Minibinder mutants against the CS1 type fimbrial major subunit

Target, the CS1 type fimbrial major subunit: MKVKVLAAMALMGGMAFNAYAVDQDITVTASIDPMMTLMMEDGSNLPSAIEMKYLADMNKLAPKIINTRVHTNDVEKDLNIKLYNAAQLTHTLTPANTIPLTVKFDGKALTTANTTFTATSLFSTAKGAGASRSIPLEISSGNVTPAAGFYTGLVRLAVVQAP

Starting binder: EIDYPILAFVGSDEGDFKVAYSYNNGIAYLSLKVKDKNGSEYIFSKGAVNVEEEKKVIEEMIEEVEKEVPDEEKKEIAKNILKNLLKELEKQ

In silico complex, binder last:
Amino acid sequence: MKVKVLAAMALMGGMAFNAYAVDQDITVTASIDPMMTLMMEDGSNLPSAIEMKYLADMNKLAPKIINTRVHTNDVEKDLNIKLYNAAQLTHTLTPANTIPLTVKFDGKALTTANTTFTATSLFSTAKGAGASRSIPLEISSGNVTPAAGFYTGLVRLAVVQAP
Amino acid sequence: EIDYPILAFVGSDEGDFKVAYSYNNGIAYLSLKVKDKNGSEYIFSKGAVNVEEEKKVIEEMIEEVEKEVPDEEKKEIAKNILKNLLKELEKQ
Repeated sequence: MKVKVLAAMALMGGMAFNAYAVDQDITVTASIDPMMTLMMEDGSNLPSAIEMKYLADMNKLAPKIINTRVHTNDVEKDLNIKLYNAAQLTHTLTPANTIPLTVKFDGKALTTANTTFTATSLFSTAKGAGASRSIPLEISSGNVTPAAGFYTGLVRLAVVQAP
Repeated sequence: EIDYPILAFVGSDEGDFKVAYSYNNGIAYLSLKVKDKNGSEYIFSKGAVNVEEEKKVIEEMIEEVEKEVPDEEKKEIAKNILKNLLKELEKQ
């Protein structure tokens, strides 16, 4: 087996190289940044890629369910979630062939507009733990009879703590 | 605001393509593995710190796939995986 690795790291925050030091007054503020992160139920990172399977006998993709947990530094704040773009798969050789996807969080279908999930629905007030219950993230399709081939798409979620 | 990109795919090309898109230390990483009909594997990996760089590195990866993958069928599919991703990023 031959393996060719072609790696190029685009420079990351390389060093903004201002030629001088700036004398700064230090202003001390006591602020706690809003934090709300989405993880797997077990605390690991969300998957970066998922494979969906077509169920020919049901004419749809098998739903993919990811059990998640929200972590927050303020259990009284609501959660806003949106999709960056409408979710779909696109055939790699025939771009007009698409499979629309539905993405649900806690049973609510997400759109490109914010969907709000209330703090009381997500977090136990009696515990104060900063971690939500387990919440299903479901990616599915409606009925489709897609042309054969390899399809890809990006499901990109934006998660933010509400004001 | 925290972004969670998840690359979804459907296909049965016997693992001929594997794509990952992840964040680590503020850098978005994209990797693509292509396995051609002869069993040779080609791995492409790039990182970017913002959306403009993401588009640029995807374009560069398309050029690298064109140059390095000899299997024309797999090359075309691999390029189109990257073009689909680029198109999704341009909708932002």

All structures and binding effects here come from computation, not measurement.

1. Y4I. Binder Y4, in the first strand, lies against target T37, L38, L46, L157 and V159 and hydrogen-bonds to the L38 backbone. Mutant versus starting design: they are predicted to bind about the same. I4 keeps L38, L46 and the backbone pairing with L157, while binder I2 picks up target V159. A smaller hydrophobic side chain seems adequate here. The start remains the running best.

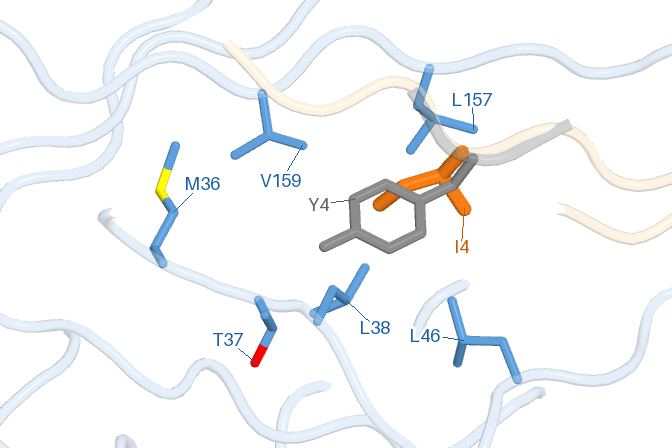
Y4I near target T37, L38, L46, L157 and V159, with the old side chain gray, the new one orange and target residues blue. Each close-up shows one of several predicted models, with close polar atoms joined by dashes; the discussion ignores those that don't recur across predictions.

2. F44Y. Binder F44, in the fourth strand, rests on target L6. Modelled against the target, the mutant shows essentially no change in affinity. Y44 holds no stable contact, which suggests that the L6 contact contributes little. F44 stays.

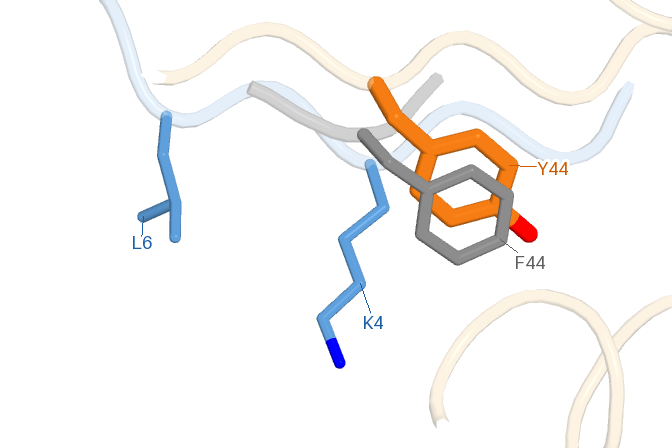
F44Y with target K4 and L6.

3. E88K. Binder E88, in the second helix, touches target L154 and makes a backbone hydrogen bond to N85. When E88K is introduced, predicted binding declines. The mutant cannot be placed reliably on the target, so its contacts are unknown. Repulsion between lysine and nearby target R156 is one possible cause. E88 stays.

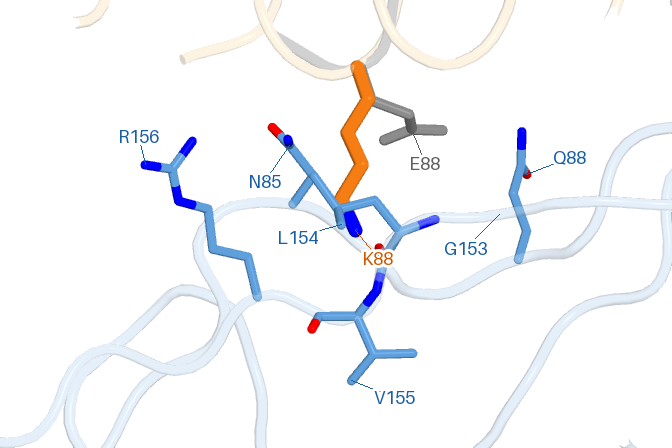
E88K laid onto the earlier design's pose, near target N85, L154 and R156.

4. A48E. Binder A48 sits in a loop and has no lasting contact with the target. The computed effect is favorable for binding. E48 makes no lasting contact either. Elsewhere, binder P5 and L7 gain target L154 and binder I77 gains target F150, while the hydrogen bond from binder D3 to target Y84 disappears, along with packing against target L157 and T90. The benefit may come indirectly from this rearrangement. A48E is carried forward.

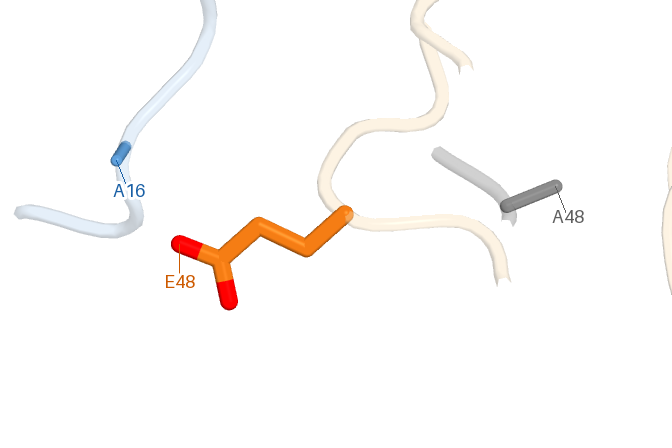
A48E near target A16, with the old binder laid onto the new pose.

5. G47E. Binder G47, the adjacent loop residue, has no stable partner on the target. Mutant versus the running best: the mutant is predicted to bind far more weakly. No reliable bound arrangement emerges. Glycine may allow a backbone shape or a close approach that glutamate cannot. G47 stays.

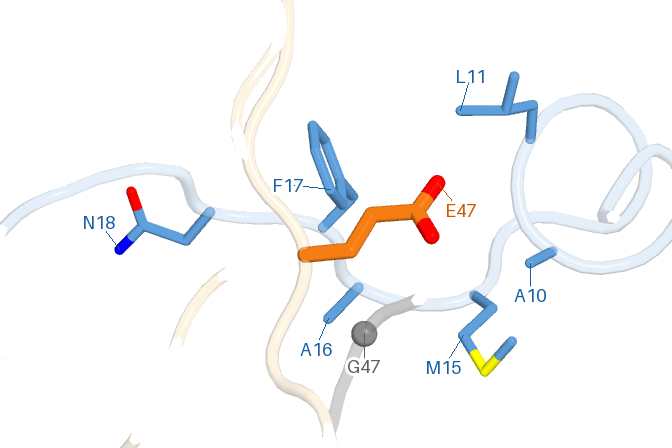
G47E laid onto the earlier design's pose, near target A10, L11, M15, A16, F17 and N18.

6. F44W. In the running best, binder F44 no longer touches the target consistently. Modelled against the target, the mutant shows a loss in affinity. W44 also finds no partner, while binder Y4 regains packing with target L157 and binder E1 loses target V160. Since tyrosine is tolerated in the starting design, the larger indole may be too bulky, though the contacts do not establish this. F44 stays.

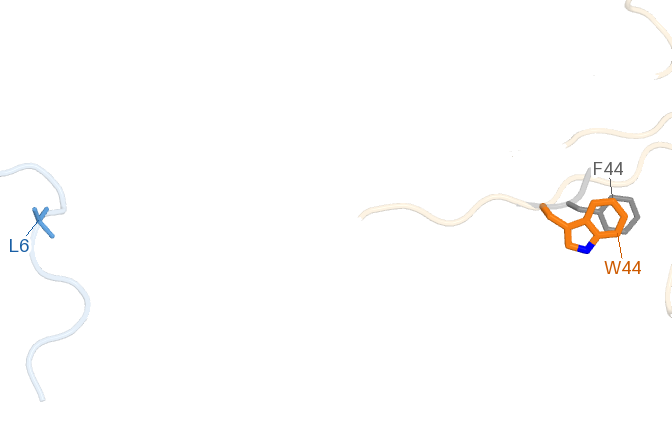
F44W with target L6.

7. L7Y. Binder L7, in the first strand, pairs its backbone with target S48 and I50 and lies against A49 and L154. When L7Y is introduced, predicted binding declines. Y7 keeps the pairing and A49 but trades L154 for T152. The binder shifts, and its I77 and I81 lose target F150 and T152, respectively. The ring probably crowds the second helix, a cost that restored contacts with target T90 and N85 do not appear to offset. L7 stays.

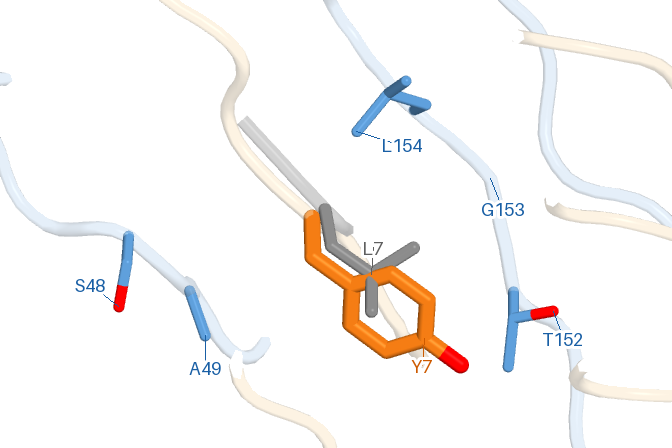
L7Y with target S48, A49, T152 and L154.

8. K46A. Binder K46, in the fourth strand, makes no persistent target contact. The computed effect is unfavorable for binding. A46 only grazes target L6. Binder Y42 and E68 gain target K2 and K4, respectively, and binder L7 loses target L154. That lost hydrophobic contact may matter, but its link to position 46 is unclear. K46 stays.

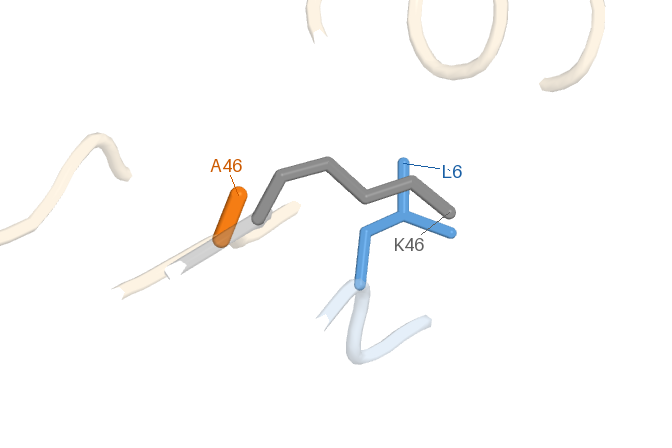
K46A with target L6.

9. N50P. Binder N50 is a loop residue with no regular target contact. Mutant versus the running best: the mutant is predicted to bind tighter. P50 also stays clear of the target, and the contacts are unchanged. Proline restricts the backbone and may hold the loop in a shape suited to binding. N50P is carried forward with A48E.

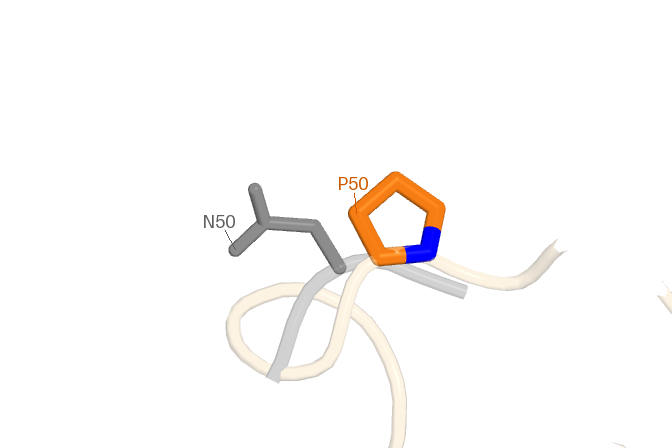
N50P, with no target residue close enough to draw.

10. I81F. Binder I81, in the second helix, sits against target F150 and T152. Modelled against the target, the mutant loses affinity. F81 keeps both partners, but contacts elsewhere reshuffle: despite some gains, binder Y4 loses target T37, and binder V10 loses target K53 and L89. The larger side chain may disturb how the first strand is seated. I81 stays.

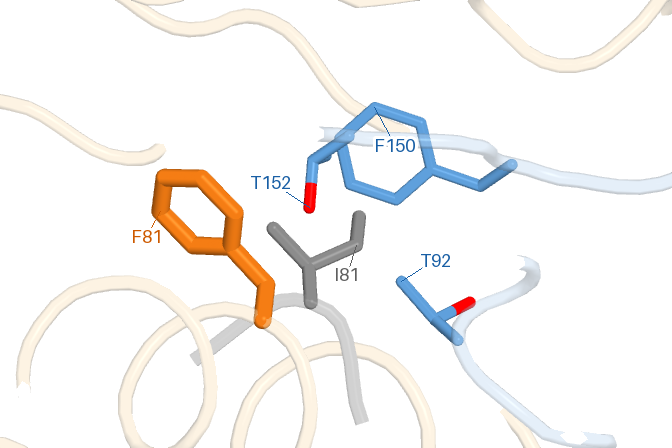
I81F with target T92, F150 and T152.

11. E41R. Binder E41, in the fourth strand, only brushes target M1 and K2. When E41R is introduced, predicted binding declines sharply. R41 has no stable contact. Binder V10 gains target L61 but loses packing with K53 and Y151, and binder I77 loses target L93. A positive charge plausibly suits this site poorly, since the neighboring target strand carries K2 and K4. E41 stays.

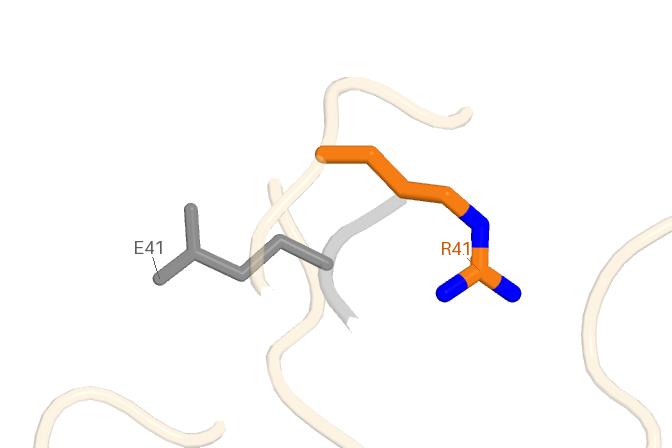
E41R, with the old binder laid onto the new pose and no target residue close enough to draw.

12. Q92L. Binder Q92, the C-terminal residue, lightly touches target Y84 and N85. The computed effect is favorable for binding. L92 only skims N85. Elsewhere, target S48 switches its backbone pairing from binder L7 to Y21 and gains contact with binder A20, while L7 leaves target A49. The benefit may lie in this engagement of the second strand, as the leucine's own contacts do not explain it. Q92L is carried forward.

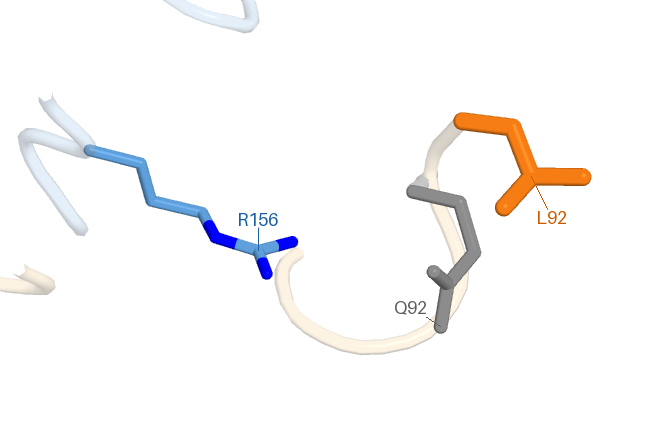
Q92L with target R156.

13. F17I. Binder F17, in the second strand, lies against target F150. Mutant versus the running best: the mutant is predicted to bind much more weakly. I17 still reaches F150. Binder L7 returns to target S48 and A49 but loses L154, and packing against target T37 and K53 also goes. Isoleucine probably cannot replace the broad contact between two aromatic rings. F17 stays.

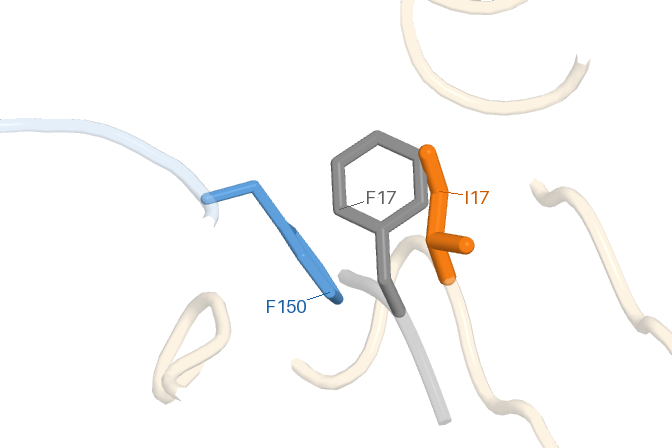
F17I with target F150.

14. I2M. Binder I2, early in the first strand, touches target M35 and pairs its backbone with V159. Modelled against the target, the mutant shows no appreciable change in affinity. M2 keeps the pairing but loses M35, while binder L92 gains target Y84 and R156. The backbone may matter more here than the exact hydrophobic side chain. I2 stays.

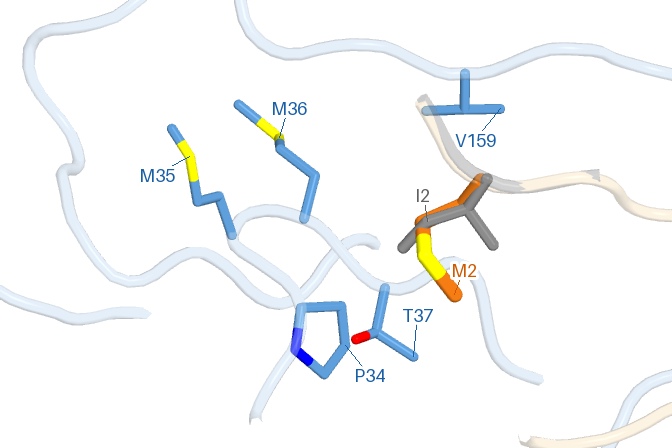
I2M with target M35, T37 and V159.

15. K91R. Binder K91, in the C-terminal loop, leans on target N85. When K91R is introduced, predicted binding holds roughly steady. R91 keeps that contact and adds a hydrogen bond to N85, which may bring little because water competes for the same groups. K91 stays.

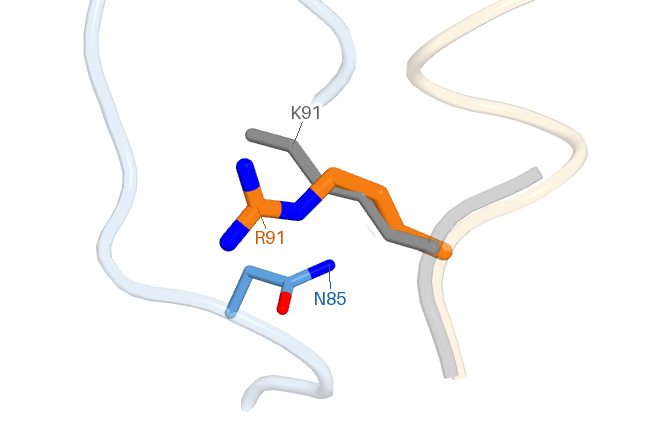
K91R with target N85.

16. S45M. Binder S45, in the fourth strand, has no sustained target contact in the running best. The computed effect is unfavorable for binding. M45 makes none either, and binder V10 trades target K53 and L89 for L61. The longer side chain may alter the fit indirectly, but the local contacts offer no explanation. S45 stays.

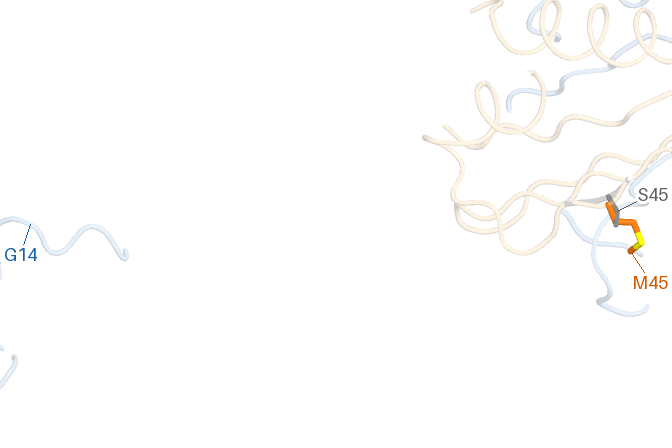
S45M with target G14.

The overall best carries A48E, N50P and Q92L and is predicted to bind far better than the start: EIDYPILAFVGSDEGDFKVAYSYNNGIAYLSLKVKDKNGSEYIFSKGEVPVEEEKKVIEEMIEEVEKEVPDEEKKEIAKNILKNLLKELEKL

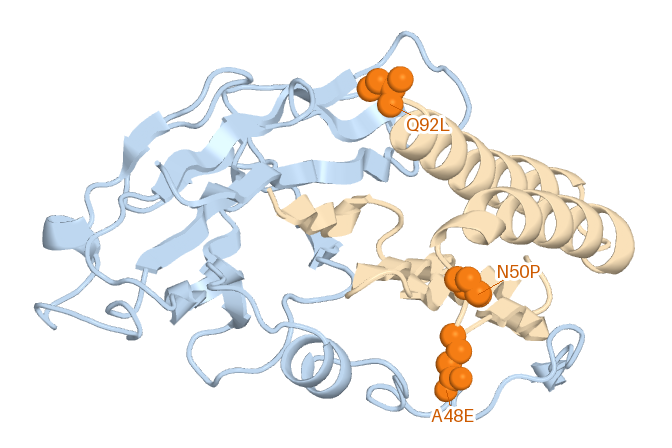
The whole final complex, with the target pale blue, the binder pale orange and the side chains that differ from the start as orange spheres.

The predictions favor a binder whose first strand, positions 2 to 10, pairs with the target backbone along Y151 to V159 on one side and at I50 and M52 on the other. Its side chains are mostly hydrophobic: isoleucine or methionine serves at 2, tyrosine or isoleucine at 4, and leucine is preferred to tyrosine at 7. Target F150 is best met by an aromatic ring at binder position 17 and isoleucine at 81, while binder P5, L7, L85, E88 and L89 cover target L154.

The predictions also favor binder E48, P50 and L92, which have little or no direct contact with the target, and retaining G47 and K46. They argue against positive charge at binder positions 41 and 88, and against the added bulk of tryptophan at 44, methionine at 45 or phenylalanine at 81.